Mutating a minibinder against a calcineurin-like phosphoesterase domain

A lysine near the C-terminus of the target offered a binder two kinds of contact: a stretch of strand backbone to pair with, and a long side chain ending in a positive charge. It belonged to a calcineurin-like phosphoesterase domain-containing protein from Anaeromyxobacter diazotrophicus, modelled here with a 65-residue minibinder. All the structures and binding effects described here were computed, and none was measured in a laboratory.

The target sequence was: MRGVVRIGLVSDSWGDTPLLARALAALDQAGAERTFFLGGCWADVDAALAPPLAPPGAARIRARLVRVASRSCPERASAGAPGKVIELIGGALGYLVSDKADLTRDEIESATFLLHGGAGEAGLVRIGPRFFVTPGRLAPPQGAPGAGSWALLEVDGPRVGLVVHGADGAERTRLAEQLPPGAQVKIQ

The starting binder was: MRIIIEDDGGTLRLTKKHINAAFEYLEQKYSPEELKNAKIEFSFDDPYLLEEFKDEIKKFIKKIR

Structure prediction before any mutation:
């Protein structure tokens, strides 16, 4: 029915705007139809997509970007910086949050994908019919330079995959799960 | 525009929480005018789900009219 859905995932840039610019560009080049910024401050995105850091296609990248802000960020106080967002991923609902701890039991039970930042390592974890997905922190505060990651979520029919990239852009690992059939929202 | 909310009897089944989250997504994504003009369909393998979710469906439909 649908081709491969590709979603870029990045979180927790915390001032490393050159790395954020490179991650966003790489996800766009990999064919991400949307990219989710799962925590950190929105000002980092603005800097990464503005001169002199702006990658080729910055306008397209910004148009395809969905953002949630971490609790500690000034943007969280504004009406335009949500801490939680609902999205469709291949007909399945997803919740986007900056920290897994921000999800309520009701929210977890209401969605197929639970996408979050605030995690030290990237992950794709299936619990029953639901998936917790995280790209890991882009700029971890405790790590060697280049220890961070970003990821590409791929949904291809019954297959769910997470391709994890290190800060140098190289693929570090691929994680895979099976997407069970079930409830969908279709927009035609 | 056509919107189909589907439960095909598979492993992931609709619950009241799931259908309300779908409605919340639609309200965030589309303007009231777009939703008013949309054809909204419910495709449930188990017909009892219409009765089970009737209050949730009524509330959503009333809100977008």
């Amino acid at each position: 029915m649908r081709g491969v859905v590709r979603i870029g995932l990045v979180s927790d840039s915390w001032g490393d705007t050159p790395l954020l610019a490179r991650a966003l560009a790489a996800l766009d080049q990999a064919g991400a139809e949307r990219t989710f910024f799962l925590g950190g401050c929105w000002a980092d995105v603005d800097a990464a997509l503005a001169p002199p850091l702006a990658p080729p296609g910055a306008a397209r990248i910004r148009a395809r970007l969905v953002r949630v802000a971490s609790r500690s960020c000034p943007e969280r106080a504004s009406a335009g910086a949500p801490g939680k967002v609902i999205e469709l991923i291949g007909g399945a609902l997803g919740y986007l949050v900056s920290d897994k701890a921000d999800l309520t039991r009701d929210e977890i039970e209401s969605a197929t994908f639970l996408l979050h930042g605030g995690a030290g390592e990237a992950g794709l974890v299936r619990i029953g019919p639901r998936f917790f997905v995280t790209p890991g922190r882009l700029a971890p505060p405790q790590g060697a330079p280049g220890a961070g990651s970003w990821a590409l979520l791929e949904v291809d029919g019954p297959r769910v995959g997470l391709v994890v990239h290190g800060a140098d852009g190289a693929e570090r690992t691929r994680l895979a799960e099976q997407l069970p059939p079930g409830a969908q929202v279709k927009i035609q | 525009m056509r919107i189909i909310i589907e439960d095909d009897g598979g492993t992931l089944r609709l619950t009241k929480k799931h259908i309300n989250a779908a409605f919340e997504y639609l309200e965030q994504k589309y303007s009231p005018e777009e939703l008013k003009n949309a054809k909204i369909e419910f495709s449930f393998d188990d017909p009892y789900l219409l009765e089970e979710f009737k209050d949730e469906i009524k509330k959503f439909i009333k809100k977008i009219r």

The binder's first strand ran along the target's terminal strand, with R2, I4 and E6 making backbone hydrogen bonds to Q188, K186 (that lysine) and Q184. The following loop lay against target P180 to A183. From the first helix, K17 reached target D106 and E109, while H18, E24 and Y25 covered a patch around target I86 and L93. Each variant was made from the best design so far, the incumbent, and compared with it. Throughout, residues numbered up to 65 are the binder's, and higher numbers are the target's.

The first variant combined E6L and R13Y. E6 had formed a salt bridge with target K186, and R13 had only grazed A183. The pair was predicted to weaken binding greatly. L6 kept the backbone bond and lay against Q184 and K186, while Y13 found no lasting contact. Losing the charge pair was a plausible cost, though the tyrosine could have contributed.

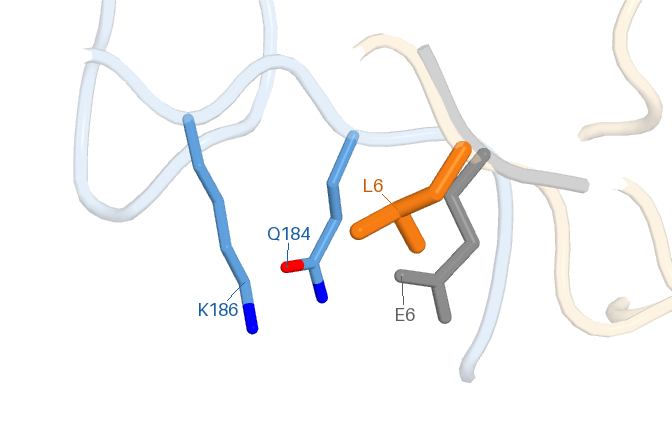
E6L beside target Q184 and K186, with the old side chain in gray, the new one in orange and target residues in blue. Here and below, any dashes link polar atoms that lie close in one sampled model; the text goes by what most predictions agree on, which may be fewer bonds.

I3V and D8P changed a strand residue that skimmed target V185 to I187 and a loop residue resting on G182. Predicted binding was about the same, and the incumbent stayed. V3 settled against I187, P8 still met G182, and E6 added packing with K186, all for no evident net gain.

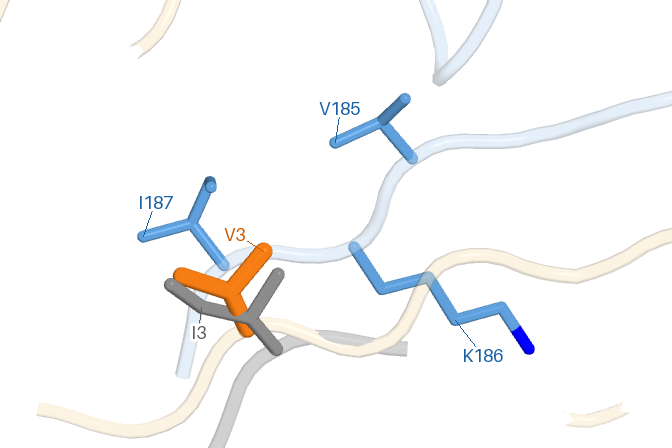
I3V beside target V185, K186 and I187.

Next came L14I, at a loop residue lying on target A183, and Q28M, at a helix residue just brushing I86. This variant performed on a par with the incumbent in silico and was not kept. I14 drew back from A183 as H18 picked up that contact, and M28 had no stable partner. Both positions seemed peripheral.

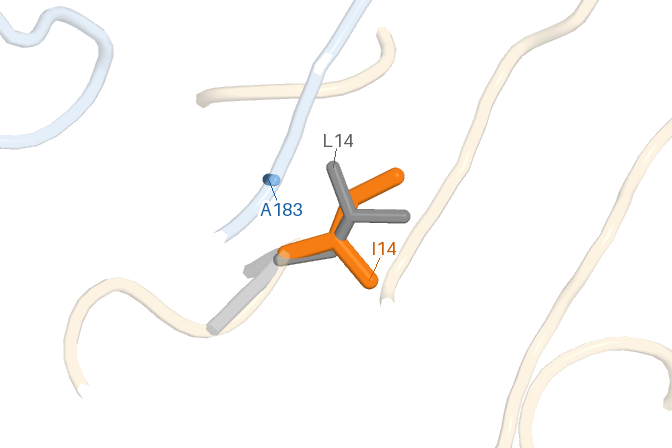
L14I beside target A183.

D7V was paired with K17R. D7 had scarcely reached target A183, whereas K17 bridged to both D106 and E109. Together the mutations were expected to hurt badly. R17 kept both salt bridges, and the helix gained hydrogen bonds to Y95 and I86, but the binder's loop lost its T11 bond to P181, its L12 bond to A183 and its contact with T112. The loosened loop may explain the result, although either mutation could have caused it.

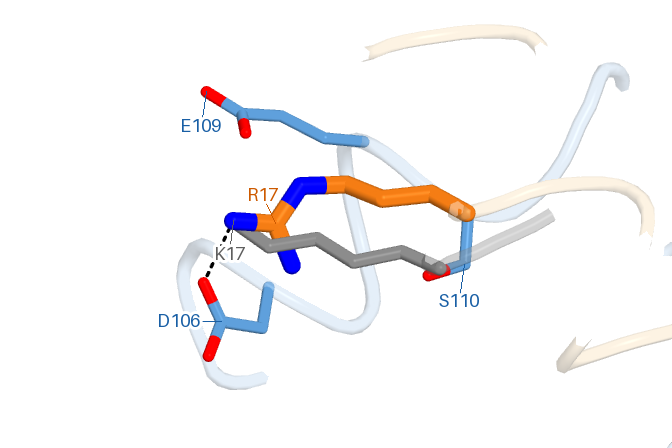
K17R beside target D106, E109 and S110.

T11D and F53L altered a loop residue that sat on target P180 and bonded to the P181 backbone, and a third-helix residue with no steady interface role. The variant outperformed the starting design in silico and became the incumbent. D11 preserved the threonine's contacts, D8 gained a hydrogen bond to the G182 backbone, and E6 packed against K186. An acid may have suited the neighbourhood of target R126, but an indirect effect of L53, still off the interface, could not be excluded.

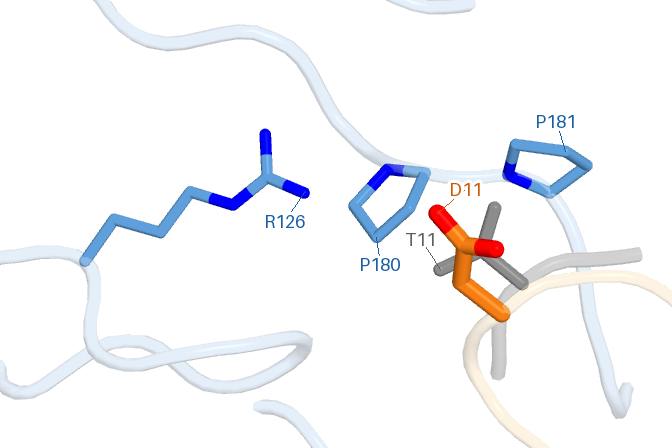
T11D beside target R126, P180 and P181.

On that background came E6F, D8E and L14V, at residues whose side chains had engaged target K186, G182 and A183, respectively. The set was expected neither to help nor to hurt, and was dropped. F6 lay across Q184 and K186 without a salt bridge, E8 let go of the target, and V14 stayed on A183. L12 lost its bond to P181, but D11 gained a salt bridge with R126, which perhaps offset the losses.

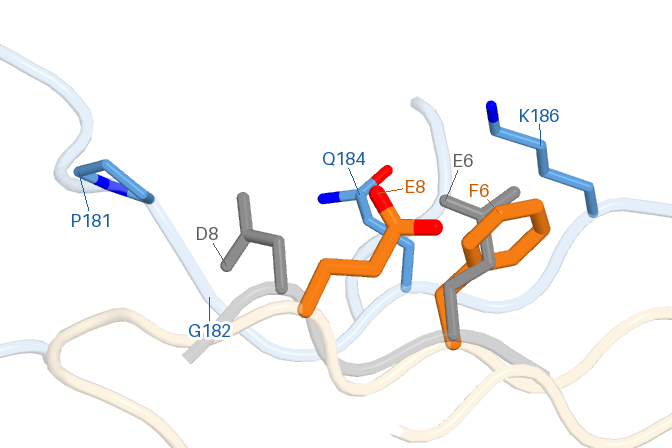
E6F and D8E beside target P181, G182, Q184 and K186.

R13Y, K17E and E24D replaced the arginine that grazed target A183, the lysine paired with D106 and E109, and the glutamate resting on I86. The result underperformed severely in silico. E17 lost both salt bridges and brought its negative charge close to D106, the shorter D24 hardly reached I86, and D8 lost its bond to G182. Repulsion at the acidic patch was the likeliest cause, though it was not tested alone.

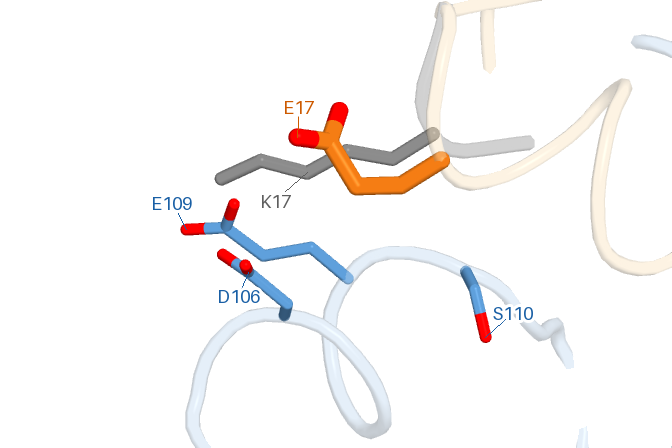
K17E beside target D106, E109 and S110.

Another variant carried E6G and Y30F, at the partners of target K186 and I187. It was predicted to weaken binding sharply. F30 still covered I187, and G6 retained the backbone bond to Q184 but had nothing to offer K186. Although I5 gained contact with V185, the loop lost contacts with G182 and P181. Glycine probably both removed a useful side chain and made the strand more flexible.

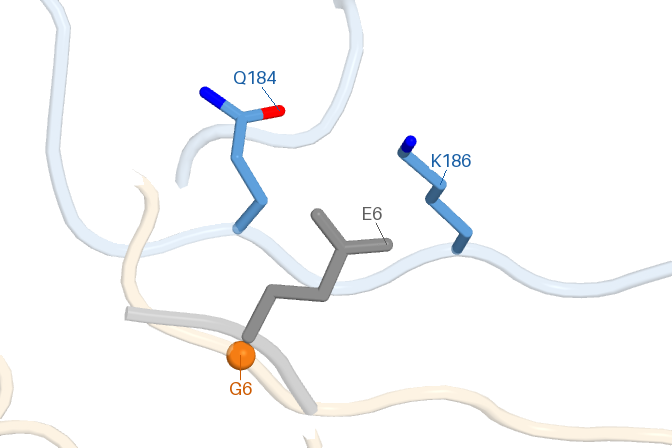
E6G beside target Q184 and K186.

R2Q and Y30L acted near the target's tip, where R2 had hydrogen-bonded to Q188 and Y30 had leaned on I187. These mutations were expected to hurt. Q2 kept only the backbone pairing, and L30 fell out of contact, with L26 meeting I187 instead. Either the missing hydrogen bond or the missing ring could have been responsible.

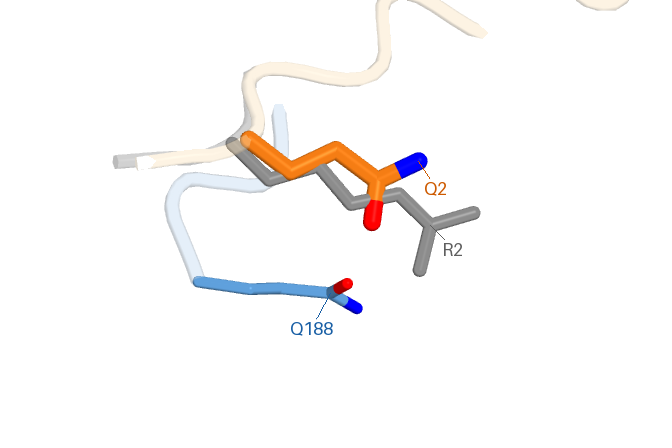
R2Q beside target Q188.

D8L, R13P and H18F came together. D8 had bonded to target G182, R13 had skimmed A183, and H18 had sat against L93 and S110. In silico the variant roughly matched the incumbent, which remained. F18 spread over L93, A183, Q184 and V185, L8 shifted to Q184, and P13 stayed marginal. G9 gained a backbone bond to G182 while L12 lost its bond to P181, so better helix packing may have been cancelled by changes in the loop.

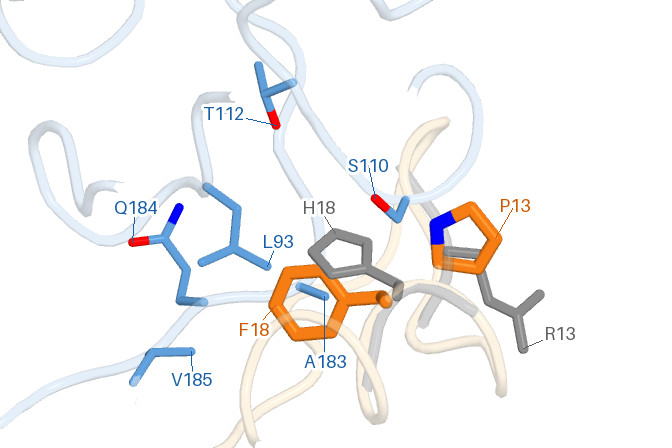
H18F and R13P beside target L93, S110, T112 and A183 to V185.

E6V and L26T changed the glutamate bridging to target K186 and a helix leucine at the fringe of I187. The pair underperformed in silico. V6 held the backbone bond and touched Q184 and K186, T26 had no steady contact, and I3 moved onto I187. Nonpolar contact apparently did not make up for the salt bridge here, though threonine, a poor helix former, might also have been costly.

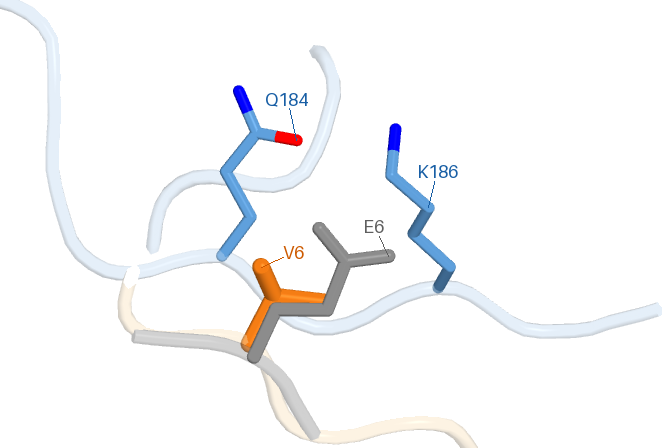
E6V beside target Q184 and K186.

E24D and Y30H involved residues resting on two target isoleucines, I86 and I187. They were predicted to weaken binding. Both replacements made only glancing contact, while L26 met I187 and K29 formed a salt bridge with E87. Those gains seemingly did not repay the poorer coverage by a shorter acid and a smaller, more polar ring.

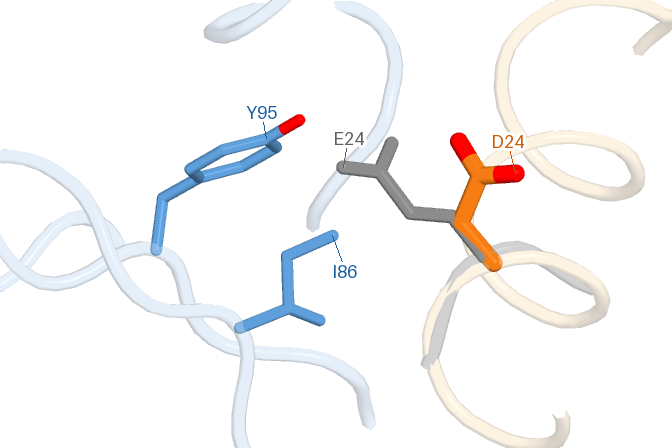
E24D beside target I86 and Y95.

I4V, E6Y and E24L were then combined. I4 had paired with the backbone of target K186, E6 with its charge, and E24 had lain on I86. This combination was expected to hurt. The strand's backbone bonds survived, L24 stayed on I86 and H18 gained A183, but Y6 touched only Q184. The lost side-chain contact with K186 was the most visible candidate for the decline.

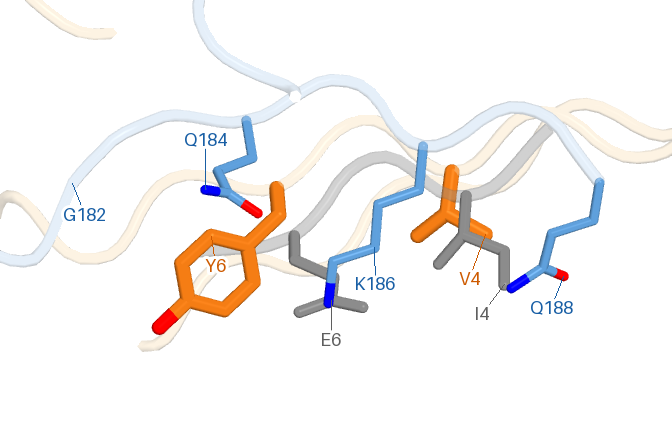
E6Y and I4V beside target G182, Q184, K186 and Q188.

R2S and D11W replaced the arginine bonded to target Q188 and the aspartate on P180 and P181. The variant underperformed by a wide margin in silico. S2 retained only its backbone bond, whereas W11 kept the old contacts and added G128 and P129. More contact was evidently not enough, perhaps because a hydrogen bond to Q188 and the negative charge near R126 had both gone.

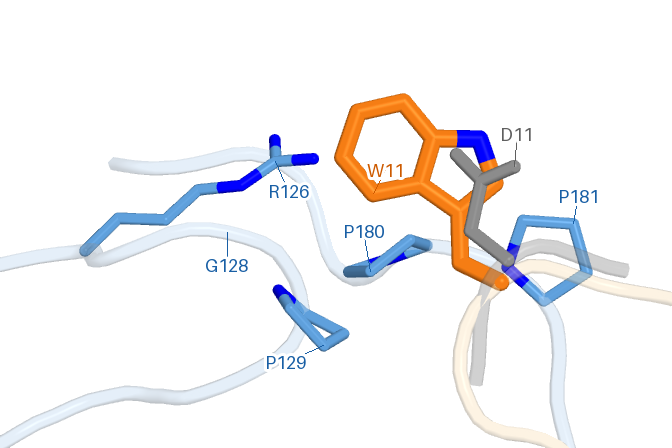
D11W beside target R126, G128, P129, P180 and P181.

D11E, L12I and A21K followed. D11 had rested on target P180, L12 had touched T112 and P129 while bonding to P181 and A183, and A21 had lightly brushed I86, L93 and S110. The three were predicted to weaken binding. E11 bridged to R126, and I12 traded T112 for R130 and lost the P181 bond. K21 reached I86 and hydrogen-bonded to Y95, but K17 lost its bridge to E109. A second lysine one helical turn away may have disturbed it.

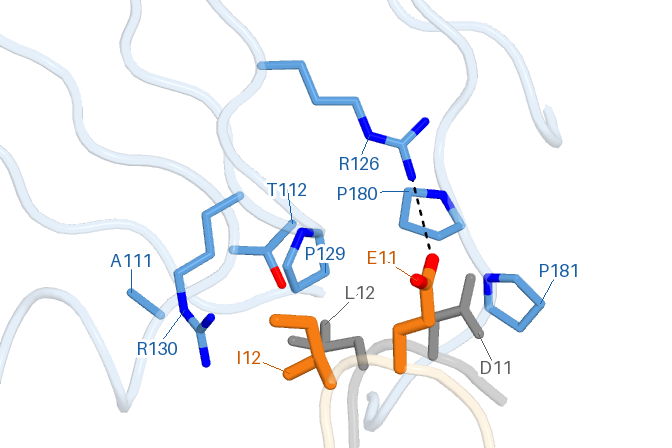
L12I and D11E beside target T112, R126, P129, R130, P180 and P181.

L12I and H18F were also tried with S43I. L12 had lain on target T112 and P129, H18 on L93 and S110, and S43, in the second strand, had no lasting contact. This set was predicted to strengthen binding and became the incumbent. I12 met P129 and R130, again without the P181 bond, and F18 kept the histidine's partners while adding A183, Q184 and V185. I5, D8 and D11 gained packing, while E6 and L14 lost some. Phenylalanine plausibly suited the largely nonpolar surface between L93 and the terminal strand. Yet both interface mutations had appeared in variants that brought no gain, so no single change could claim the credit.

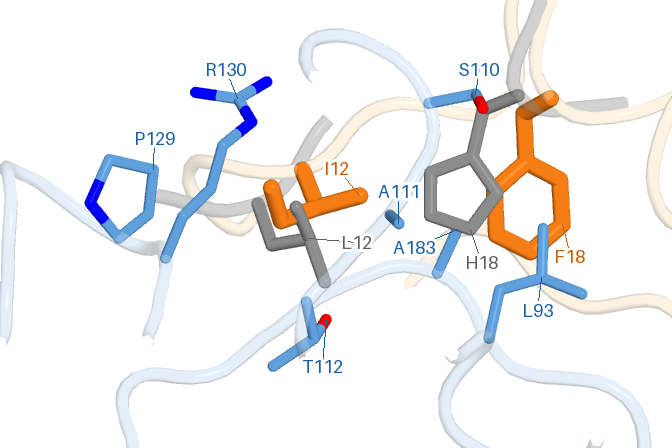
L12I and H18F beside target L93, S110, T112, P129, R130 and A183.

R2L, E6K and F18L changed the partners of target Q188 and K186 and the ring spanning L93 to V185. They were expected to hurt substantially. The strand's backbone pairing held, but L2 lost the additional bond to Q188 and K6 put a positive charge where the salt bridge had been. L18 touched only S110, A111 and A183, and I12 came away from P129 and R130. Charge reversal and poorer packing probably both contributed.

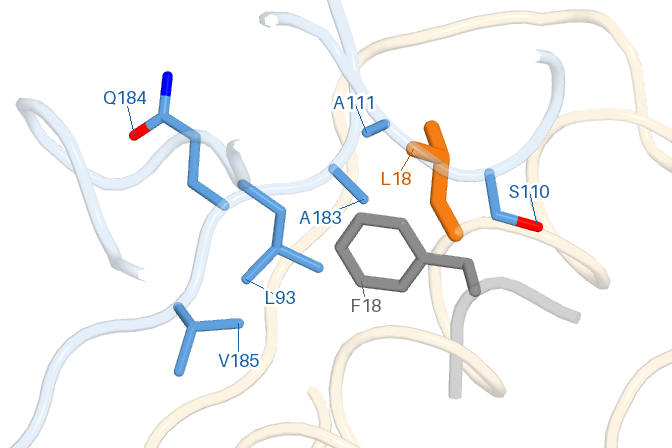
F18L beside target L93, S110, A111 and A183 to V185.

The best design overall carried T11D, L12I, H18F, S43I and F53L. It far outperformed the starting binder in silico, and its interface was predicted with confidence.

Its sequence was: MRIIIEDDGGDIRLTKKFINAAFEYLEQKYSPEELKNAKIEFIFDDPYLLEELKDEIKKFIKKIR

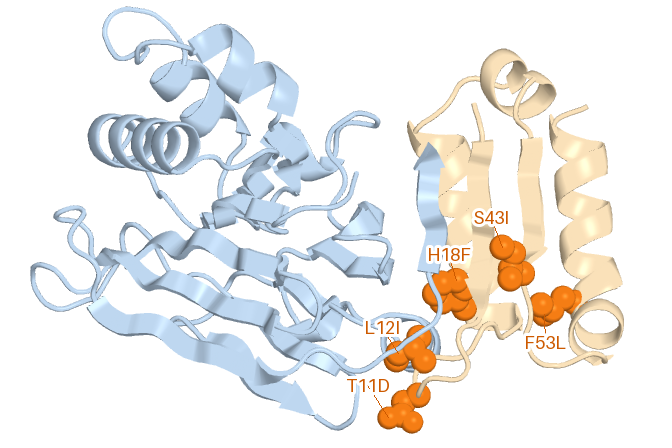
The final complex, with the target in pale blue, the binder in pale orange and side chains that differ from the start as orange spheres.

The predictions favored a binder that paired its backbone with the target's terminal strand through positions 2, 4 and 6, then followed P181 and A183 through positions 11 and 12. Along that path they favored arginine at 2 for Q188, glutamate at 6 for K186, aspartate at 11 and a branched hydrophobic residue at 12 against P129. Of the replacements at 6, only phenylalanine appeared in a variant that held level. In and just beyond the helix, they favored lysine at 17 for D106 and E109, phenylalanine at 18 between L93 and V185, glutamate at 24 to reach I86, and tyrosine at 30 over I187. Y25 covered I86 to L88 but was never varied.

The changes to avoid, inferred from mutations that always came in groups, were reversed charges at 6 or 17, glycine in the pairing strand, and smaller side chains at 2, 18, 24 or 30. Added contacts did not by themselves improve predicted binding, particularly when existing salt bridges or hydrogen bonds were given up alongside them.